Client: The target is a streptococcal protein containing the sterile alpha motif domain of DNA processing protein A: MDNFDIYKLKTAGLTNQQVINVLEYAEIREKELSVKDMAVVSECRNPALFIEKYLQLDDDLLRQEFEKFPSFSILEDVYPWDLSEIYNPPVLLFIKVIWIC

The starting binder is a nanobody: QVQLVESGGGSVQAGGSLRLSCAASGRTDRRYPMAWFRQAPGKERENVAVIAAFTGITYYAESVKGRFTISRDNAKNTVYLQMNSLKPEDTAVYYCAAFDRGLRRRFTAENAAYWGQGTQVTVSS

Where does it sit?

Consultant: On a largely helical, acidic surface with hydrophobic patches. Numbering each chain sequentially, CDR2 lies against the target's Ile20, Glu24 and Ile28, CDR1 near its Asp77, Trp81 and Glu85, and CDR3 by its Leu75, Glu27 and Glu30. All structures and binding changes here are computational predictions, not experimental observations.

Client: What does Phe54→His + Thr58→Tyr + Arg105→Ser do to the binder?

Consultant: It is predicted to destabilize the complex greatly, leaving no reliable pose. Phe54 in CDR2 rests against the target's Ile20, Glu24, Ile74 and Ser84, a partly greasy pocket that may suit polar histidine poorly. Thr58 bonds to the target's Arg29 through its backbone, and Arg105 is peripheral. No single substitution can be blamed.

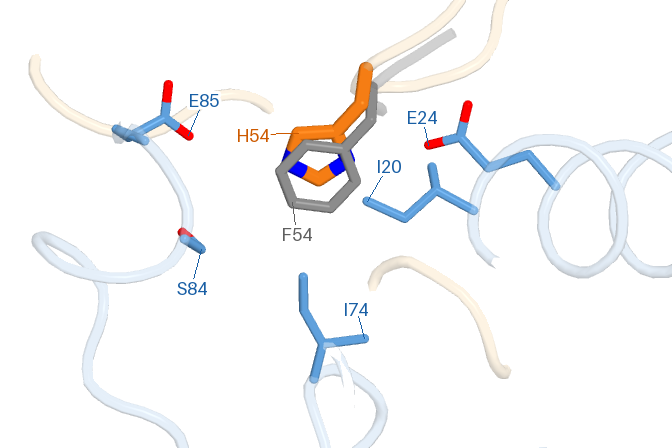
Phe54→His by the target's Ile20, Glu24 and Ile74, with the old side chain gray, the new orange and target residues blue. Only one of the repeated predictions is pictured each time, with dashes for its possible hydrogen bonds; the text counts only contacts that most of the models share.

Client: And Asp29→Val + Arg31→Tyr + Gly102→Trp?

Consultant: Strong destabilization is predicted, with no dependable placement. In CDR1, Asp29 leans on the target's Trp81, and tyrosine cannot keep Arg31's salt bridge to its Glu85. In CDR3, Gly102 hydrogen-bonds backbone to backbone with the target's Leu75, a close approach that tryptophan might obstruct.

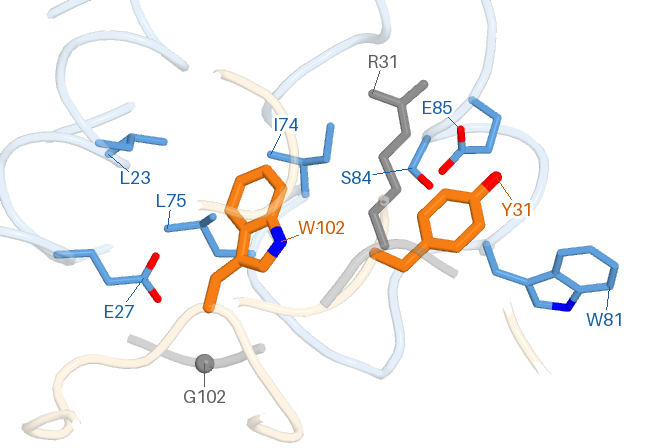
Gly102→Trp and Arg31→Tyr laid onto the earlier pose, near the target's Leu75 and Glu85.

Client: What about Thr58→Tyr + Arg101→Lys + Phe107→His?

Consultant: These too are predicted to destabilize the complex severely, and no convincing pose emerges. Arg101 lies against the target's Leu75, and Phe107 covers its Glu27 and Ile28, where histidine would offer less hydrophobic surface. Tyr58 has now appeared in two poor variants, but never alone.

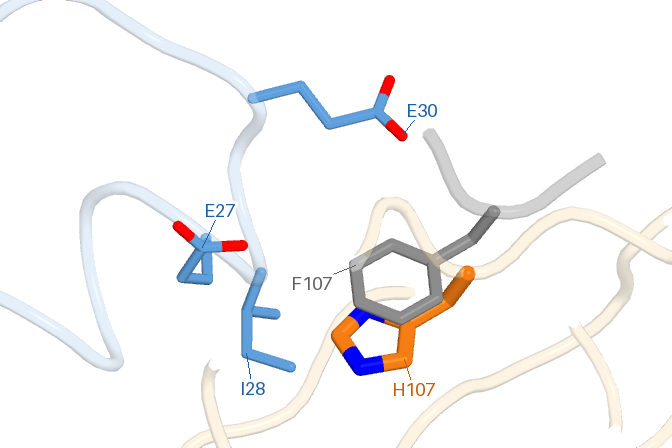
Phe107→His beside the target's Glu27, Ile28 and Glu30.

Client: How does Tyr59→Arg fare?

Consultant: It is predicted to stabilize the complex. This CDR2 tyrosine only grazes the target's Ile28. Arginine stretches along the target's Ile28, Arg29 and Glu30, hydrogen-bonding to the Ile28 backbone and forming a salt bridge with Glu30. That reach and charge apparently outweigh Thr55 slipping off the target's Ile20. This becomes the best design so far.

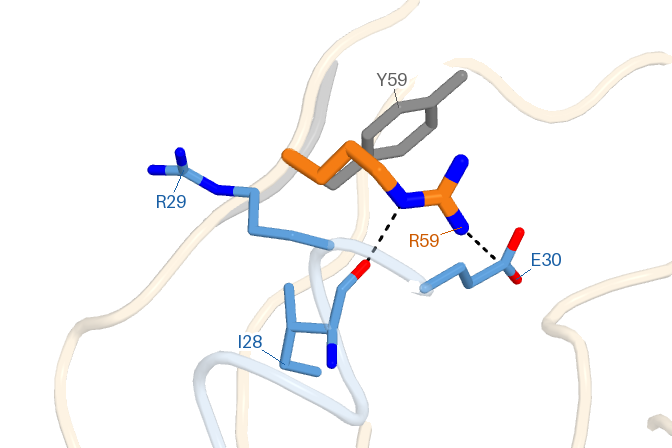
Tyr59→Arg with the target's Ile28, Arg29 and Glu30.

Client: Building on that, Arg31→Asn + Gly102→Leu + Arg106→Tyr?

Consultant: The model predicts a large destabilization and cannot settle on a pose. Neutral side chains forfeit the salt bridges from Arg31 to the target's Glu85 and from Arg106 to its Glu30. Leucine may also crowd the backbone pairing at 102. Either could contribute.

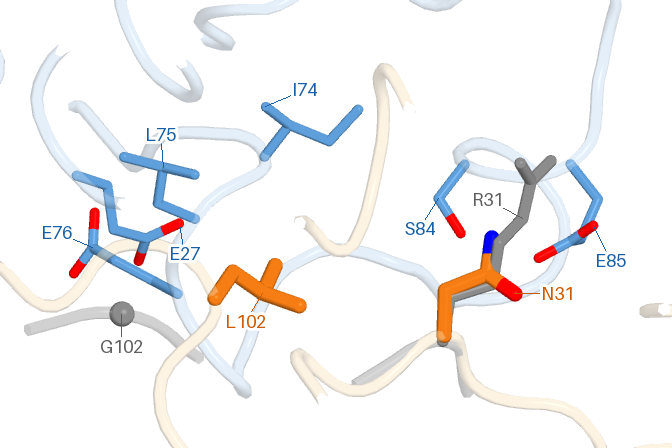
Gly102→Leu and Arg31→Asn laid onto the earlier pose, near the target's Leu75 and Glu85.

Client: What happens with Asp29→Phe + Ala53→Asn + Thr55→Tyr?

Consultant: The complex is predicted to be far less stable, without a trustworthy pose. Asp29 is marginal here, but the backbones of Ala53 and Thr55 both hydrogen-bond to the target's Glu24, as does the threonine hydroxyl. Larger residues plausibly disturb this snug CDR2 grip.

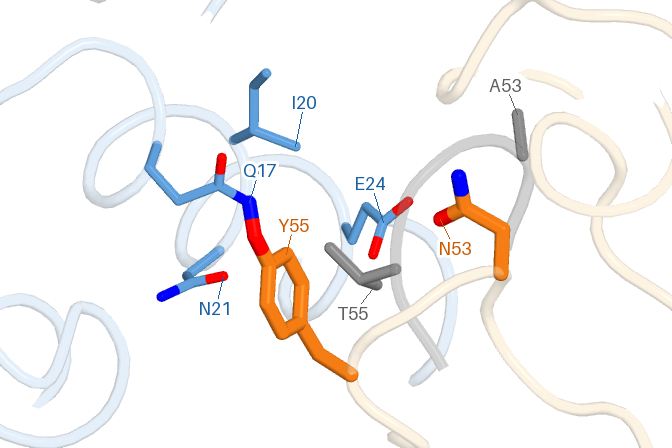
Thr55→Tyr and Ala53→Asn by the target's Ile20, Asn21 and Glu24.

Client: And Phe54→Ser + Asp100→Ser + Arg101→Ile?

Consultant: They are predicted to destabilize it heavily, again with no credible placement. Removing Asp100's charge near the target's Asp77 should ease repulsion. However, serine would leave Phe54's pocket largely empty, and isoleucine cannot make Arg101's side-chain hydrogen bond to the target's Ile74 backbone.

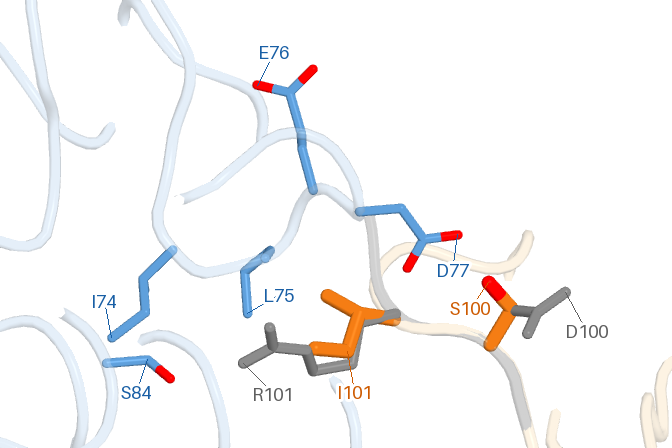
Arg101→Ile and Asp100→Ser laid onto the earlier pose, near the target's Ile74, Leu75 and Asp77.

Client: What comes of Asp29→Phe + Arg59→Tyr + Arg104→Ser?

Consultant: Predicted stability is about unchanged, so the best design so far stands. Phe29 and Ser104 make no lasting contact, Tyr59 gives up the salt bridge, and CDR3 loses hydrogen bonds to the target's Ile74 and Leu75. CDR1 may compensate: Arg30 pairs with the target's Glu85, and Arg31 bonds to the backbone of its Glu76 and Tyr79.

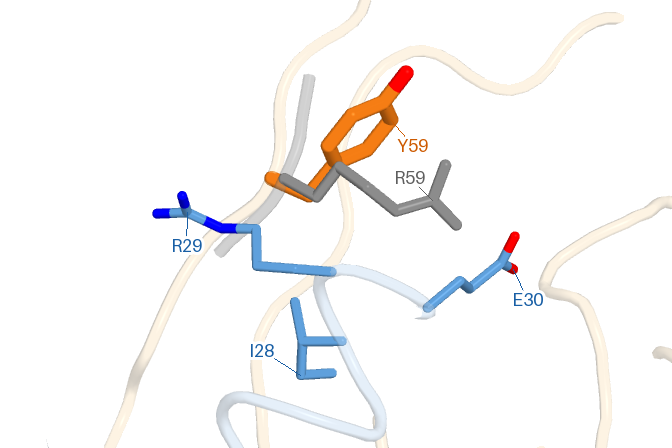
Arg59→Tyr beside the target's Ile28, Arg29 and Glu30.

Client: How about Arg59→Phe + Asp100→Arg + Arg101→Ile?

Consultant: No clear change in stability is predicted, and nothing is kept. The pose shifts: Phe59 merely brushes the target's Ile28, Ile101 makes only faint contact, and Gly102 loses its backbone bond. Meanwhile Arg100 bonds to the target's Ile74 backbone and lies against its Tyr79, Trp81 and Ser84, perhaps offsetting those losses. Ile101 is evidently tolerable in this setting.

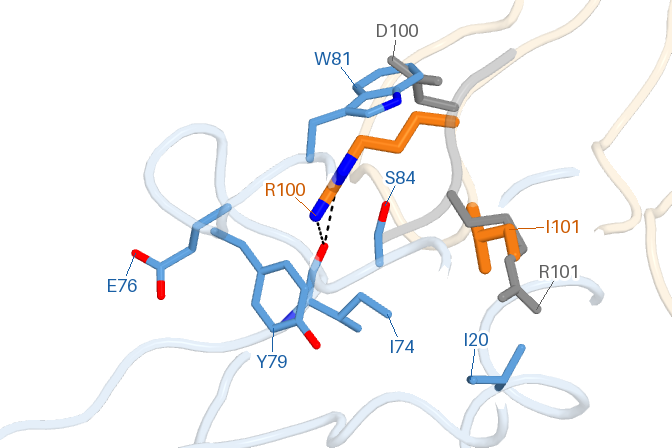
Asp100→Arg and Arg101→Ile near the target's Ile74, Tyr79 and Trp81, with the old binder laid onto the new pose.

Client: What of Asp29→Gln + Phe54→Leu + Leu103→Ser?

Consultant: Together they are predicted to stabilize the complex, and all are carried forward. Leu54 retains contact with the target's Glu24 and Ile74, trading Ser84 for Ile20, so a branched hydrophobe seems to fit. Gln29 stays marginal, and Ser103 drops leucine's faint contacts. Elsewhere, Arg30 bonds to the target's Ser84 backbone, Arg31 meets its Trp81 and Thr55 regains its Ile20. The credit is shared.

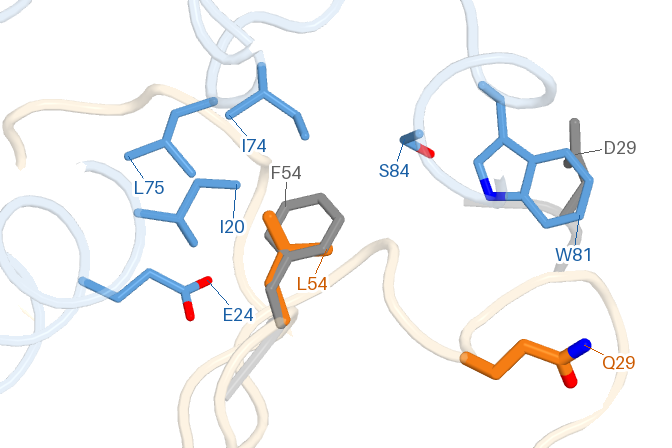
Phe54→Leu and Asp29→Gln with the target's Ile20, Glu24, Ile74 and Trp81.

Client: And Arg27→Tyr + Ile57→Phe + Phe107→Trp?

Consultant: This round is predicted to destabilize the complex. Tyr27 in CDR1 loses arginine's contact with the target's Trp81 and its salt bridge to Asp82. Phe57 in CDR2 reaches the target's Asn21 but leaves its Ile28. Trp107 adds hydrogen bonds to the backbone of the target's Glu27 and Ile28, apparently too little to compensate.

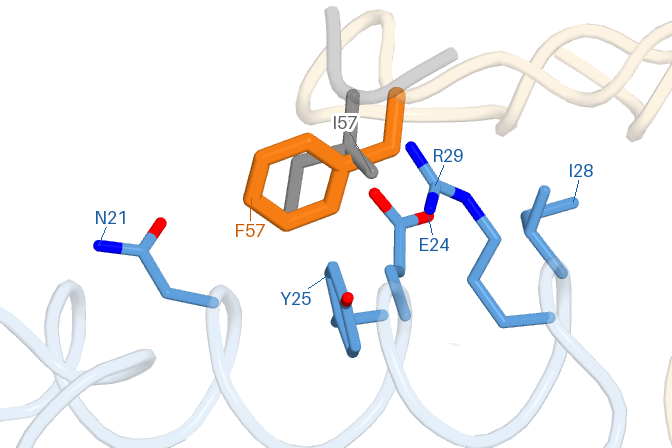
Ile57→Phe among the target's Asn21, Glu24, Tyr25 and Ile28.

Client: What does Asp100→Pro do alone?

Consultant: Its predicted effect on stability is neutral, and it is not adopted. Neither residue holds a contact with the target in this design, and CDR3 seems to accept proline's rigidity here.

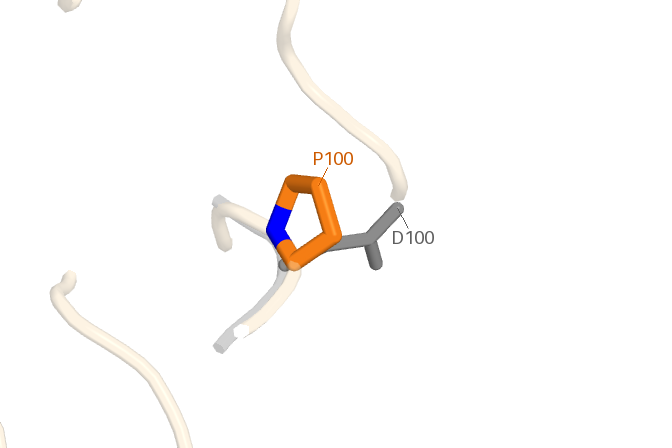
Asp100→Pro, with no target residue close enough to draw.

Client: And Leu54→Pro?

Consultant: That is predicted to destabilize the complex drastically, leaving no reliable pose. Leu54 nestles against the target's Ile20 and Ile74 while its backbone hydrogen-bonds to Glu24. Proline is shorter and has no amide hydrogen to donate, so it probably undermines both roles.

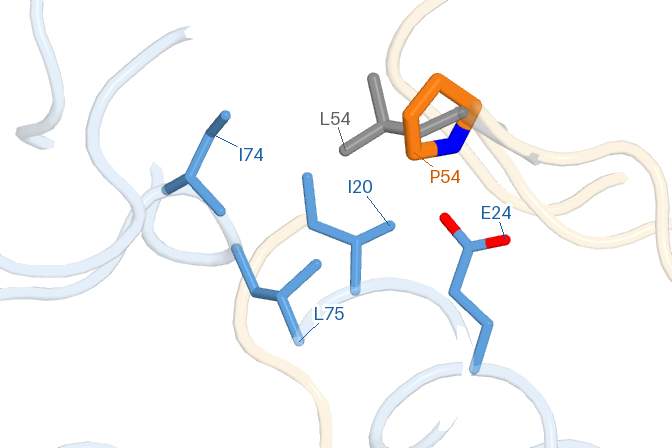
Leu54→Pro by the target's Ile20, Glu24, Ile74 and Leu75.

Client: What about Thr55→Tyr by itself?

Consultant: A large destabilization is predicted. Tyrosine keeps the backbone bond to the target's Glu24 and still touches its Ile20, but threonine's side-chain hydrogen bond and packing with Glu24 disappear. A hydroxyl close to the backbone seems to matter, and tyrosine's is likely too far out.

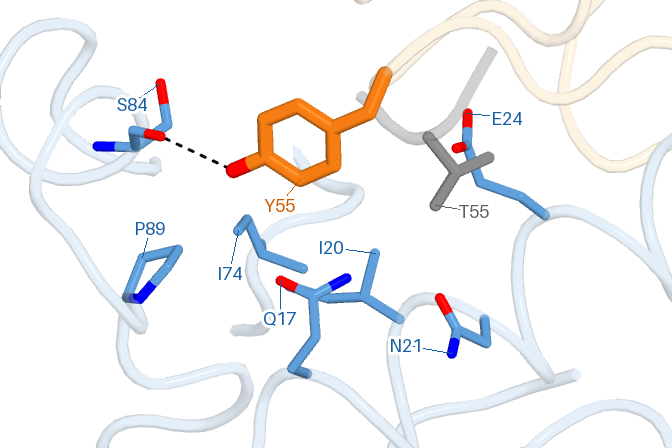
Thr55→Tyr near the target's Gln17, Ile20, Asn21 and Glu24.

Client: How does Gly56→Asp + Asp100→Pro + Arg101→Leu fare?

Consultant: The combination is predicted to stabilize the complex and becomes the best design so far. Where Arg101 met only the target's Leu75, leucine spreads across its Leu75, Glu76 and Asp77. Asp56 and Pro100 make no lasting contact. CDR1 rearranges, with Gln29 and Arg30 replacing Arg27 and Arg31 against the target's Trp81. Since Pro100 alone is neutral, Leu101's packing is a plausible cause, though Asp56 could act indirectly.

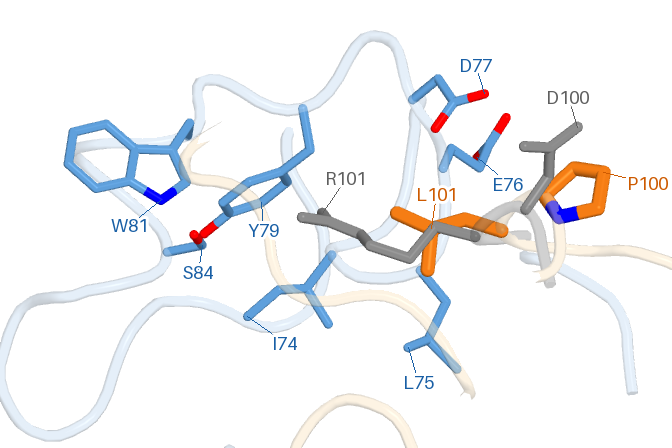
Arg101→Leu and Asp100→Pro near the target's Leu75, Glu76 and Asp77.

Client: And Thr55→Leu + Leu101→Tyr + Gly102→Ala?

Consultant: These are predicted to destabilize the complex sharply. Leu55 touches the target's Ile20 and Asn21 but, like tyrosine, lacks the side-chain bond to its Glu24. Tyr101 only skims the target's Asp77, Ala102 loses the backbone pairing with its Leu75, and Gln29 leaves its Trp81. With so much changing, the causes cannot be separated.

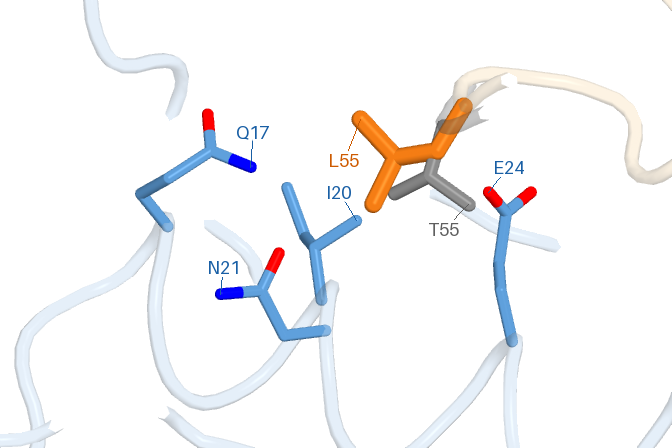
Thr55→Leu beside the target's Ile20, Asn21 and Glu24.

Client: Which design comes out best overall?

Consultant: The one carrying Asp29→Gln + Phe54→Leu + Gly56→Asp + Tyr59→Arg + Asp100→Pro + Arg101→Leu + Leu103→Ser. It is predicted to form a much more stable complex than the start, with a confidently modelled interface: QVQLVESGGGSVQAGGSLRLSCAASGRTQRRYPMAWFRQAPGKERENVAVIAALTDITRYAESVKGRFTISRDNAKNTVYLQMNSLKPEDTAVYYCAAFPLGSRRRFTAENAAYWGQGTQVTVSS

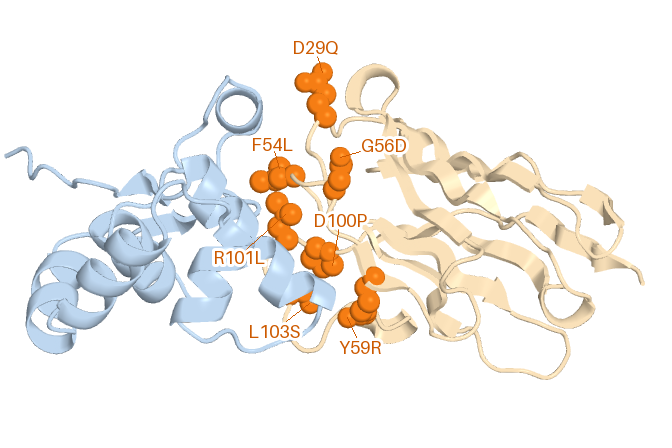
The whole final complex, with the target pale blue, the binder pale orange and side chains differing from the start as orange spheres.

Client: So what does this target want from a binder?

Consultant: The predictions favor a close CDR2 grip on the target's Glu24, using the backbone of binder residues 53 to 55 and the hydroxyl of Thr55. Position 54 suits a hydrophobe, leucine or phenylalanine, against the target's Ile20 and Ile74. Ile57 and Phe107 cover its Ile28, and arginine at 59, the only substitution predicted to help on its own, reaches its Glu30.

Across the site, they favor Leu101 and Gly102 along the target's Leu75, Gln29 and Arg30 against its Trp81, and Arg31 paired with its Glu85, although none of these is isolated. Position 100 appears permissive.

The clearest things to avoid are proline at 54 and tyrosine at 55. Polar residues at 54, leucine at 55, tyrosine at 58, neutral residues at 31 and anything larger than glycine at 102 also look unfavorable, but that evidence comes only from combinations.